The target is the bacterial CRISPR type III-B/RAMP module-associated protein Cmr5.

Target sequence: MNKIKTLNQERASFVLSKIEEVKTKGKKYQEKFKTNAKRLSSLIISNGLLPTLAFLKSSSDRKPVYDVLDEWLKNKRFCQNDALAELLNSDAVKLRLVTMEALEFANWLKRIVEVEMEK

Starting nanobody, numbered sequentially along the chain: QVQLVESGGGLVQAGGSLRLSCAASGFTVGDNLMHWYRQAPGKEREWVAAITPGDGVTHYADSVKGRFTISRDNAKNTVYLQMNSLKPEDTAVYYCNVQIVTPAMDIYKYWGQGTQVTVSA

Structure prediction before any mutation:
């Protein structure tokens, strides 16, 4: 039986993989990603998850951060479909649970962006 | 203690295929983030593909998407890179990489010594 990694180890590993992909893009793309990724946690805390998802999805500059979070939520089966669309139709219990996960993920995203993308 | 040994490189004509292997010891490939990188002469090392621990989510650089497939065999503790529709610009030394995230949240990165892939026109 294989050992099971903690959810924090999985969050960190997923983010590390996405950061390598982001590093293959142009410098302007990387700077926009870095800026928005580092803001994600505070945006969720200040405005809630749903307004944050809408804000991220509405701009090509912010969409890559939406896509990273959306992929994570699907991968871990917090959502089956597009996060914004699904959570707009969910009950308060699910929305709260997914918000808690999004915050944990956002903290790892910020930490790893700071280690891997800042010079 | 951690070792990564790449194999399967060689000379192949454009349009051909190769499968690279990365035999790992000192850690379990299924529990850790595994990458392939490559480095062409005179170029910086570039990321090619990743497979995540557990669920095995795969990600690819745009330059190889649709042509290369990363996979693993946990029973053999081995990671693979299936390379199809090879082009001369795929010529590089290919490196296997592991990134180990500890329970204390430290991140350790280890590299193999690489395997040469040469794609002739």
């Amino acid at each position: 039986m294989n050992k099971i990694k903690t959810l924090n180890q999985e969050r960190a590993s997923f983010v590390l993989s996405k950061i390598e992909e982001v590093k293959t893009k142009g410098k302007k793309y990387q700077e926009k990603f870095k800026t928005n990724a580092k803001r994600l946690s505070s945006l969720i805390i200040s405005n809630g998850l749903l307004p944050t998802l809408a804000f991220l999805k509405s701009s090509s500059d912010r969409k890559p951060v939406y896509d990273v979070l959306d992929e994570w939520l699907k991968n871990k089966r917090f959502c089956q479909n597009d996060a914004l669309a699904e959570l707009l139709n969910s009950d308060a219990v699910k929305l709260r649970l997914v918000t808690m996960e999004a915050l944990e993920f956002a903290n790892w995203l910020k930490r790893i962006v700071e280690v891997e993308m800042e010079k | 203690q951690v070792q990564l040994v790449e194999s399967g490189g060689g000379l192949v004509q454009a349009g051909g295929s190769l499968r690279l292997s990365c035999a790992a010891s000192g850690f379990t490939v299924g529990d850790n983030l595994m990458h392939w990188y490559r480095q062409a002469p005179g170029k910086e090392r570039e990321w090619v593909a990743a497979i995540t621990p557990g669920d095995g989510v795969t990600h690819y650089a745009d330059s190889v998407k649709g042509r290369f497939t990363i996979s693993r065999d946990n029973a053999k503790n081995t990671v693979y890179l299936q390379m199809n529709s090879l082009k001369p610009e795929d010529t590089a030394v290919y490196y296997c990489n592991v990134q180990i995230v500890t329970p204390a949240m430290d991140i350790y990165k280890y590299w193999g010594q690489g395997t040469q892939v040469t794609v002739s026109a």

All structures and outcomes here are computed predictions, and none has been confirmed by experiment.

## Mutant 1

What does N32P + T52K + T102D do to the starting nanobody, whose three original residues only graze the target's K5, F14/S17 and Q9, respectively?

Predicted binding is far weaker, with no reliable pose. Lightly touching positions may still lack room for a long lysine or a rigid proline. The parent, meaning the best design so far, remains the starting nanobody.

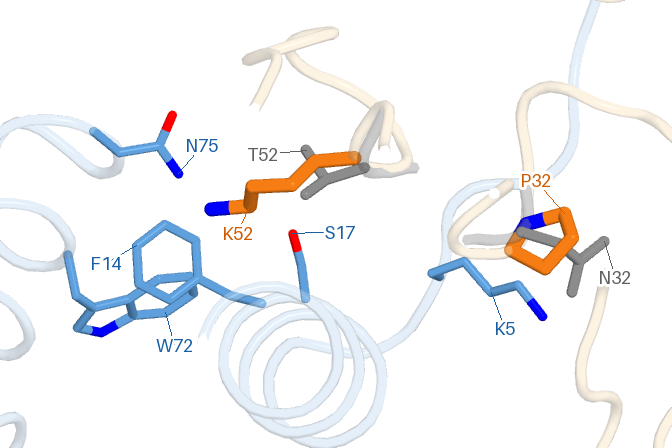
T52K and N32P laid onto the parent's pose near target K5, F14 and S17, with old side chains gray, new ones orange and target residues blue. Only one of the repeated predictions is pictured each time, with dashes for its possible hydrogen bonds; the discussion ignores those that don't recur across predictions.

## Mutant 2

In CDR1, D31's backbone hydrogen-bonds to target K5, L33 rests on target S13, L16 and S17, and H35 lies against target E20. How does D31E + L33Q + H35L fare?

It is much less likely to bind, by the model, which cannot place it confidently. Putting a polar group beside target L16 and a greasy one beside E20 may mismatch both.

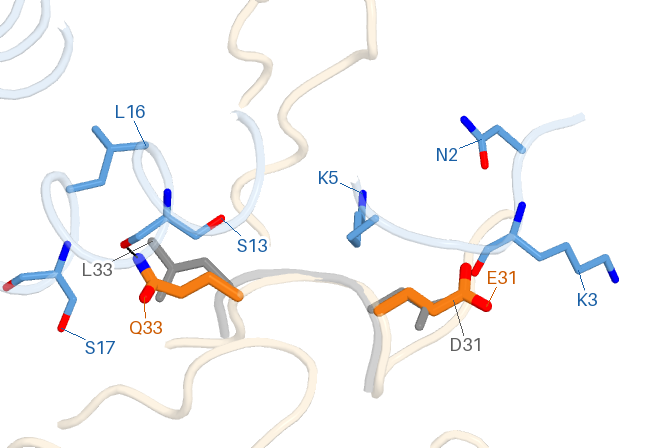
L33Q and D31E near target K5, S13, L16 and S17.

## Mutant 3

What about V101L + T102A + I107L in CDR3? V101 contacts target A12 and Q9, hydrogen-bonding to the latter through its backbone; T102 brushes Q9, and I107 sits on target L16.

Predicted affinity falls sharply, and no trustworthy pose emerges. The replacements are chemically mild, so shape may matter, but their effects cannot be separated.

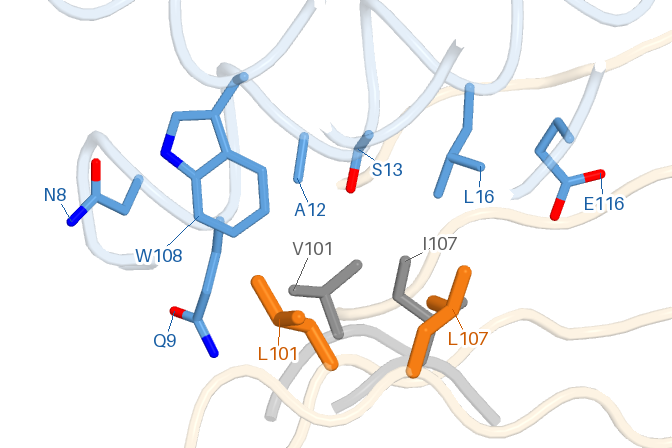
V101L and I107L near target Q9, A12 and L16.

## Mutant 4

How does L33A + D55E + I107L compare? L33 and I107 flank target L16, while D55 in CDR2 forms a salt bridge with target K76, close to the like-charged E10.

Predicted binding is about the same, and the parent stays. A33 keeps target L16 and S17 but loses S13, L107 keeps L16, and E55 pairs with target R77 instead. Binder H35, V57 and P103 gain packing while H59 loses its hydrogen bond to target S17, so gains and losses may cancel.

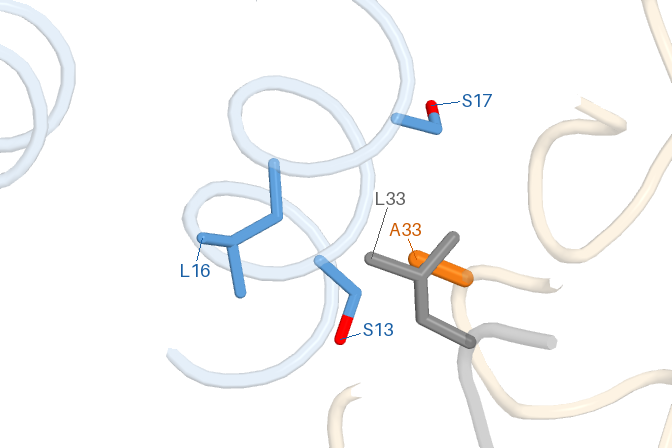
L33A beside target S13, L16 and S17.

## Mutant 5

What does T52D do alone, at a CDR2 position that just reaches target F14 and S17?

It is predicted to destabilize the complex severely, leaving no dependable pose. A charge beside the aromatic F14 would probably shed water without finding a partner.

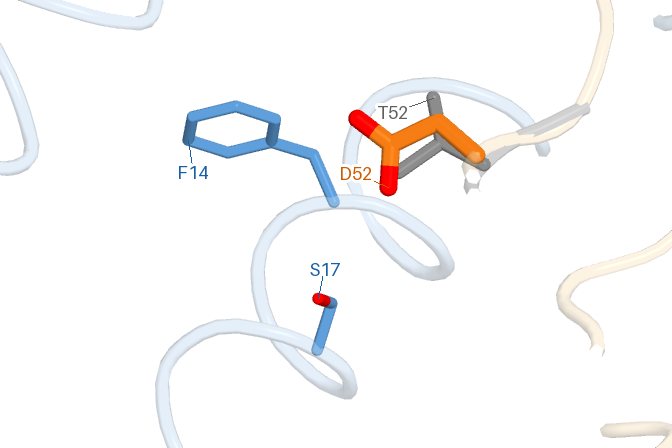
T52D laid onto the parent's pose by target F14 and S17.

## Mutant 6

H35 leans on target E20, while A50 and T102 skim target S17 and Q9. What follows from H35T + A50H + T102H?

The mutant underperforms badly in silico and has no credible pose. Histidine may crowd the space alanine occupied, or threonine may fall short of E20.

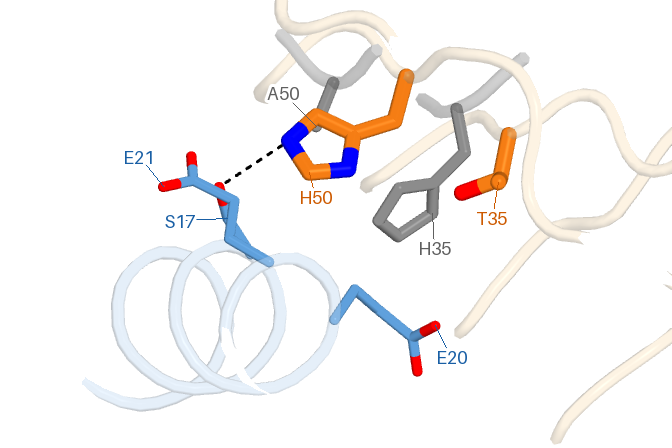
A50H and H35T near target S17, E20 and E21.

## Mutant 7

What happens with V57I + T102A + P103R, where V57 in CDR2 lies against target N75 and both CDR3 residues hardly reach target Q9?

Predicted binding is stronger, and this mutant becomes the parent, carrying all three replacements forward. I57 keeps N75 and adds target F14, while A102 and R103 remain marginal. An extra methyl group against an aromatic ring is a plausible reason, though no replacement is tested alone.

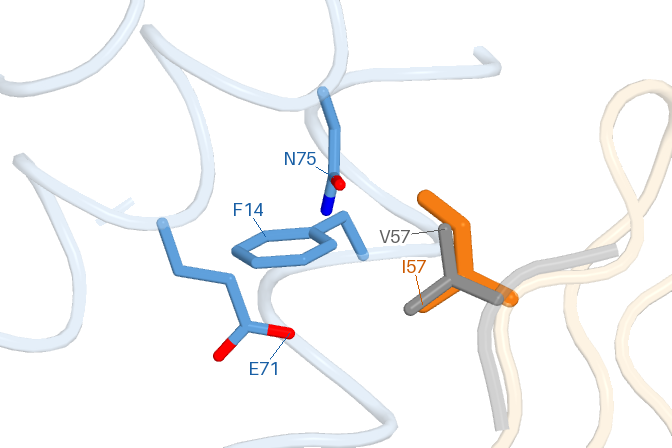
V57I among target F14, E71 and N75.

## Mutant 8

Q99 in CDR3 makes only slight contact with target L16 and E20. What is the effect of Q99N?

Predicted affinity drops steeply, and the model finds no convincing pose. The contacts do not explain this; the longer glutamine may support the loop's shape.

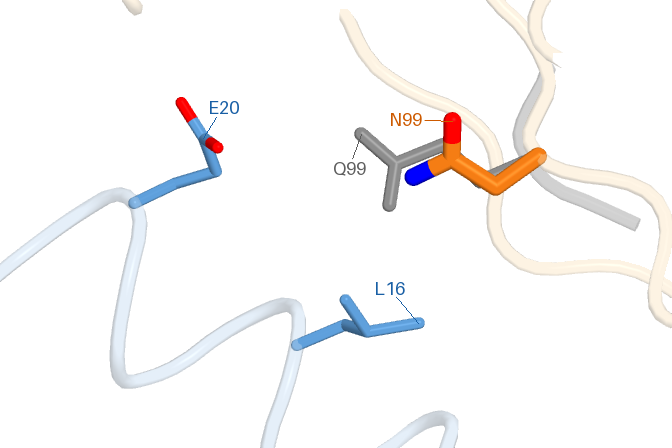
Q99N laid onto the parent's pose near target L16 and E20.

## Mutant 9

How does P53V change things, given that this CDR2 proline rests on target S13?

It is predicted to stabilize the complex and joins the parent. V53 packs against target Q9, E10 and S13, and its backbone hydrogen-bonds to S13. Binder T52 now also meets S13 and I107 reaches target E116, although V101 loses its hydrogen bond to Q9 and its packing on A12. Valine probably helps by covering more of the helix and supplying the backbone NH that proline lacks.

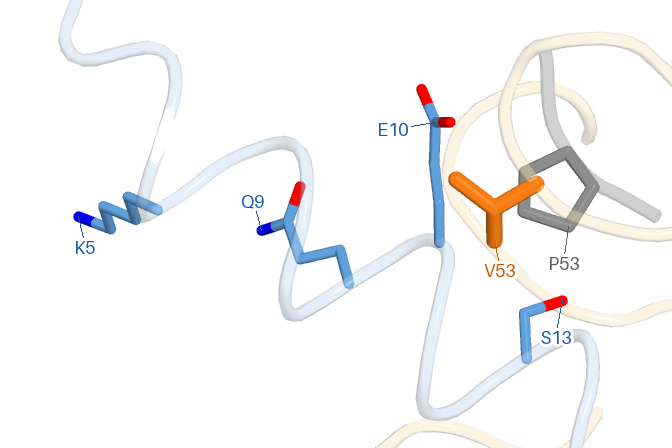
P53V beside target Q9, E10 and S13.

## Mutant 10

What comes of H35F + I57H + H59L? H35 touches target E20, I57 covers target F14 and N75, and H59 lies on target F14 and K18 while hydrogen-bonding to S17 and E71.

By the model, binding is far less likely, and no pose is reliable. Leucine cannot make H59's side-chain hydrogen bonds, and phenylalanine offers E20 no polar partner; either could contribute.

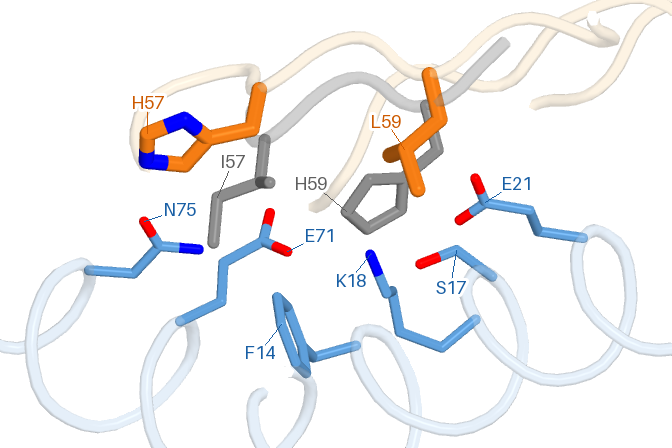
H59L and I57H near target F14, S17, E71 and N75.

## Mutant 11

What does H59K do by itself, replacing the CDR2 histidine that hydrogen-bonds to target S17 and E71?

Predicted binding is weaker. K59 lies along target F14, S17 and K18 and forms a salt bridge with E71, but the S17 hydrogen bond is gone. The charge pair apparently does not make up for histidine's fit, perhaps because the positive K18 is close by.

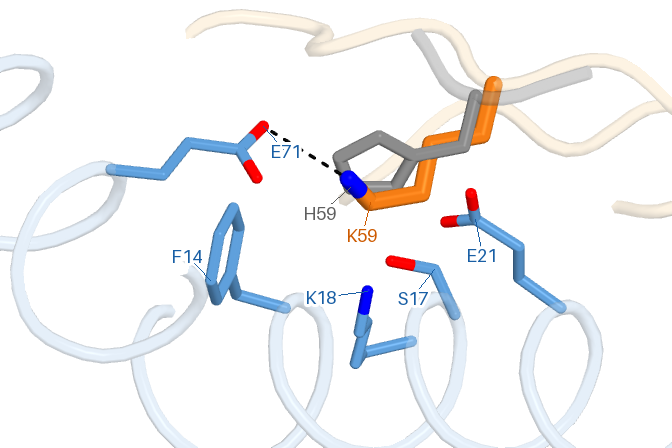
H59K among target F14, S17, K18 and E71.

## Mutant 12

In the parent, V53 contacts target Q9, E10 and S13, D55 pairs with target K76, and I57 spans target F14 and N75. Where does V53P + D55N + I57V lead?

Predicted affinity falls a long way. P53 keeps only its packing on S13, V57 scarcely reaches F14 and N75, and N55 trades the salt bridge for a hydrogen bond to N75. Binder N32 and V101 gain hydrogen bonds, but T52, H59 and M105 lose packing. A looser CDR2 is the likely cause.

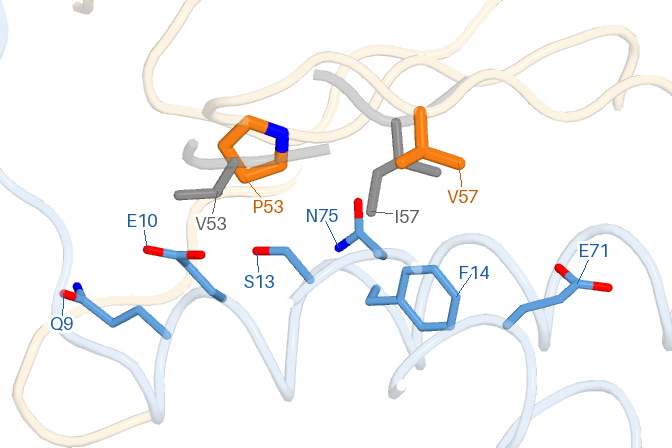
V53P and I57V near target Q9, E10, S13, F14 and N75.

## Mutant 13

And D55E + I57V + I107L, which alters the partners of target K76, F14/N75 and L16/E116, respectively?

It underperforms the parent by a wide margin in silico. E55 switches to target R77, V57 and L107 keep the same neighbors, and binder H59 adds packing on target S17, so the contacts explain little. The other two replacements were tolerated in mutant 4, which casts suspicion on I57V, although that was a different background.

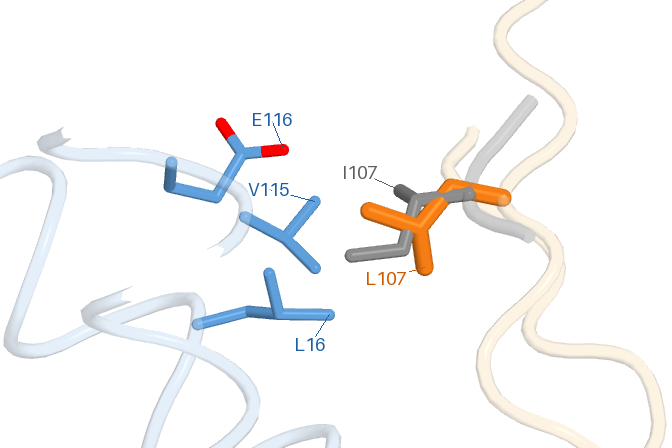
I107L near target L16, V115 and E116.

## Mutant 14

L33 sits on target L16 and S17, G54 grazes target E10, and D55 pairs with target K76. What does L33P + G54E + D55E bring?

The combination is predicted to destabilize the complex greatly, with no confident placement. Proline may distort CDR1, while E54 would remove glycine's flexibility and add negative charge near E10.

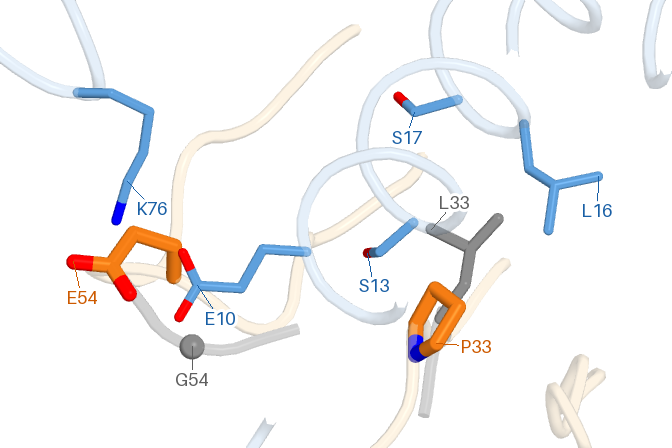
L33P and G54E near target E10, L16 and S17.

## Mutant 15

How does T52R + H59N + V101T perform, when T52 meets target S13, H59 bonds to target S17 and E71, and V101 now only brushes target L16?

Predicted binding is much weaker, and the pose is uncertain. Arginine may be too large and charged for position 52, and asparagine may not span histidine's partners.

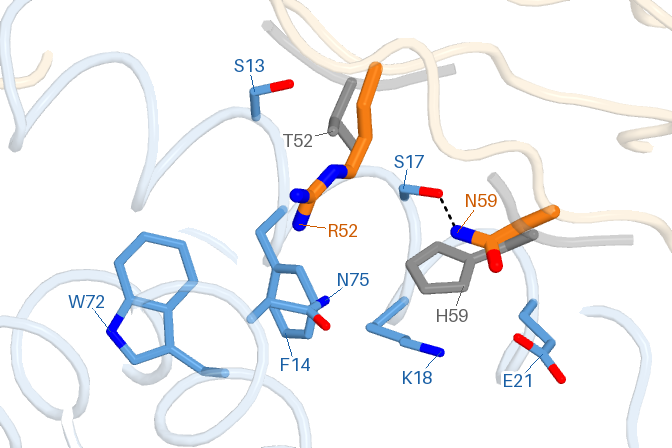
H59N and T52R near target S13, F14, S17 and K18.

## Mutant 16

What is the result of I107G, at the CDR3 residue lying against target L16 and E116?

Predicted affinity plunges, and no dependable pose remains. Glycine removes the side chain and makes the loop more flexible. Since leucine preserved the contacts here, hydrophobic bulk against L16 is probably needed.

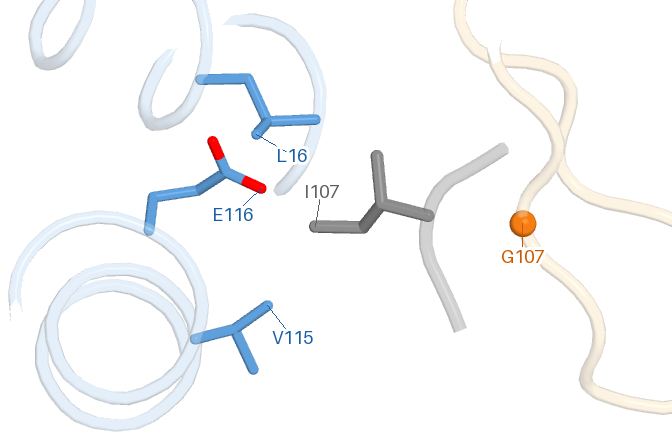
I107G laid onto the parent's pose by target L16, V115 and E116.

## Mutant 17

L33 and I107 share target L16, and D55 faces target K76. What happens with L33M + D55E + I107F?

The model rates this mutant far less likely to bind and cannot settle on a pose. Longer or bulkier side chains on both sides of L16 may overfill the space, though neither is tested separately.

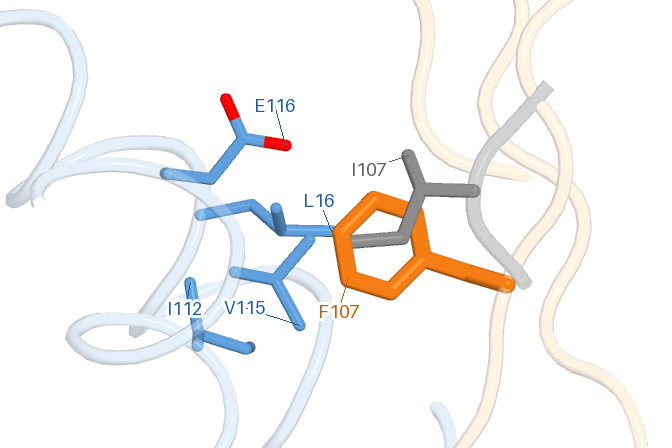
I107F near target L16, I112, V115 and E116.

## Mutant 18

What does L33D + T52L + V53I do to the residues covering target L16/S17, S13 and Q9/E10/S13, respectively?

It heavily underperforms in silico, without a credible pose. Aspartate brings charge against the hydrophobic L16, and the larger residues at 52 and 53 may crowd the helix.

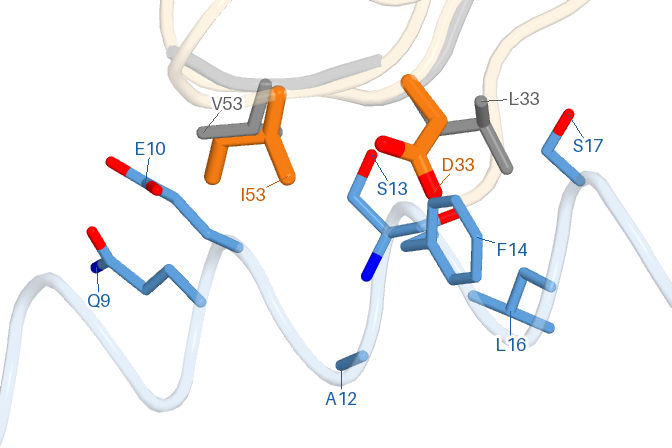
V53I and L33D laid onto the parent's pose near target Q9, E10, S13, L16 and S17.

## The resulting design

The best design is mutant 9, carrying P53V + V57I + T102A + P103R. Its predicted binding is far stronger than the starting nanobody's, and the modelled interface is moderately confident.

Its sequence is: QVQLVESGGGLVQAGGSLRLSCAASGFTVGDNLMHWYRQAPGKEREWVAAITVGDGITHYADSVKGRFTISRDNAKNTVYLQMNSLKPEDTAVYYCNVQIVARAMDIYKYWGQGTQVTVSA

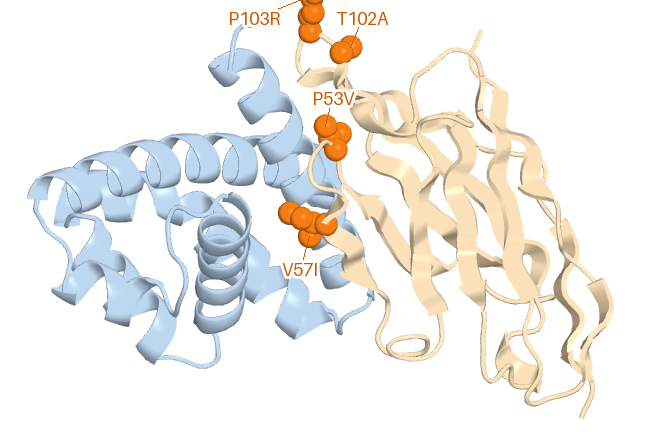
The whole final complex, with the target pale blue, the binder pale orange and side chains that differ from the start as orange spheres.

## What does this target want from a binder?

The predictions favor a close fit along the target helix from Q9 to T24. In binder CDR2, they favor valine at 53, with a backbone free to hydrogen-bond to target S13; isoleucine at 57, probably for its reach to target F14; and histidine at 59, bonding to target S17 and E71. Position 52 seems to need something small and uncharged. Target L16 appears to suit moderately sized aliphatic side chains at binder 33 and 107.

The modelled interface also uses binder H35, Y37 and W47 around target E20, and M105 against target W108 and R111. Salt bridges join binder D55, D62 and K109 to target K76, K25 and E116, respectively. None of these residues is varied alone.

The single replacements argue against aspartate at binder 52, proline at 53, lysine at 59, asparagine at 99 and glycine at 107. Less directly, the combined ones warn against polar groups or added bulk beside target L16. Even a residue that hardly touches the target can matter greatly to predicted binding.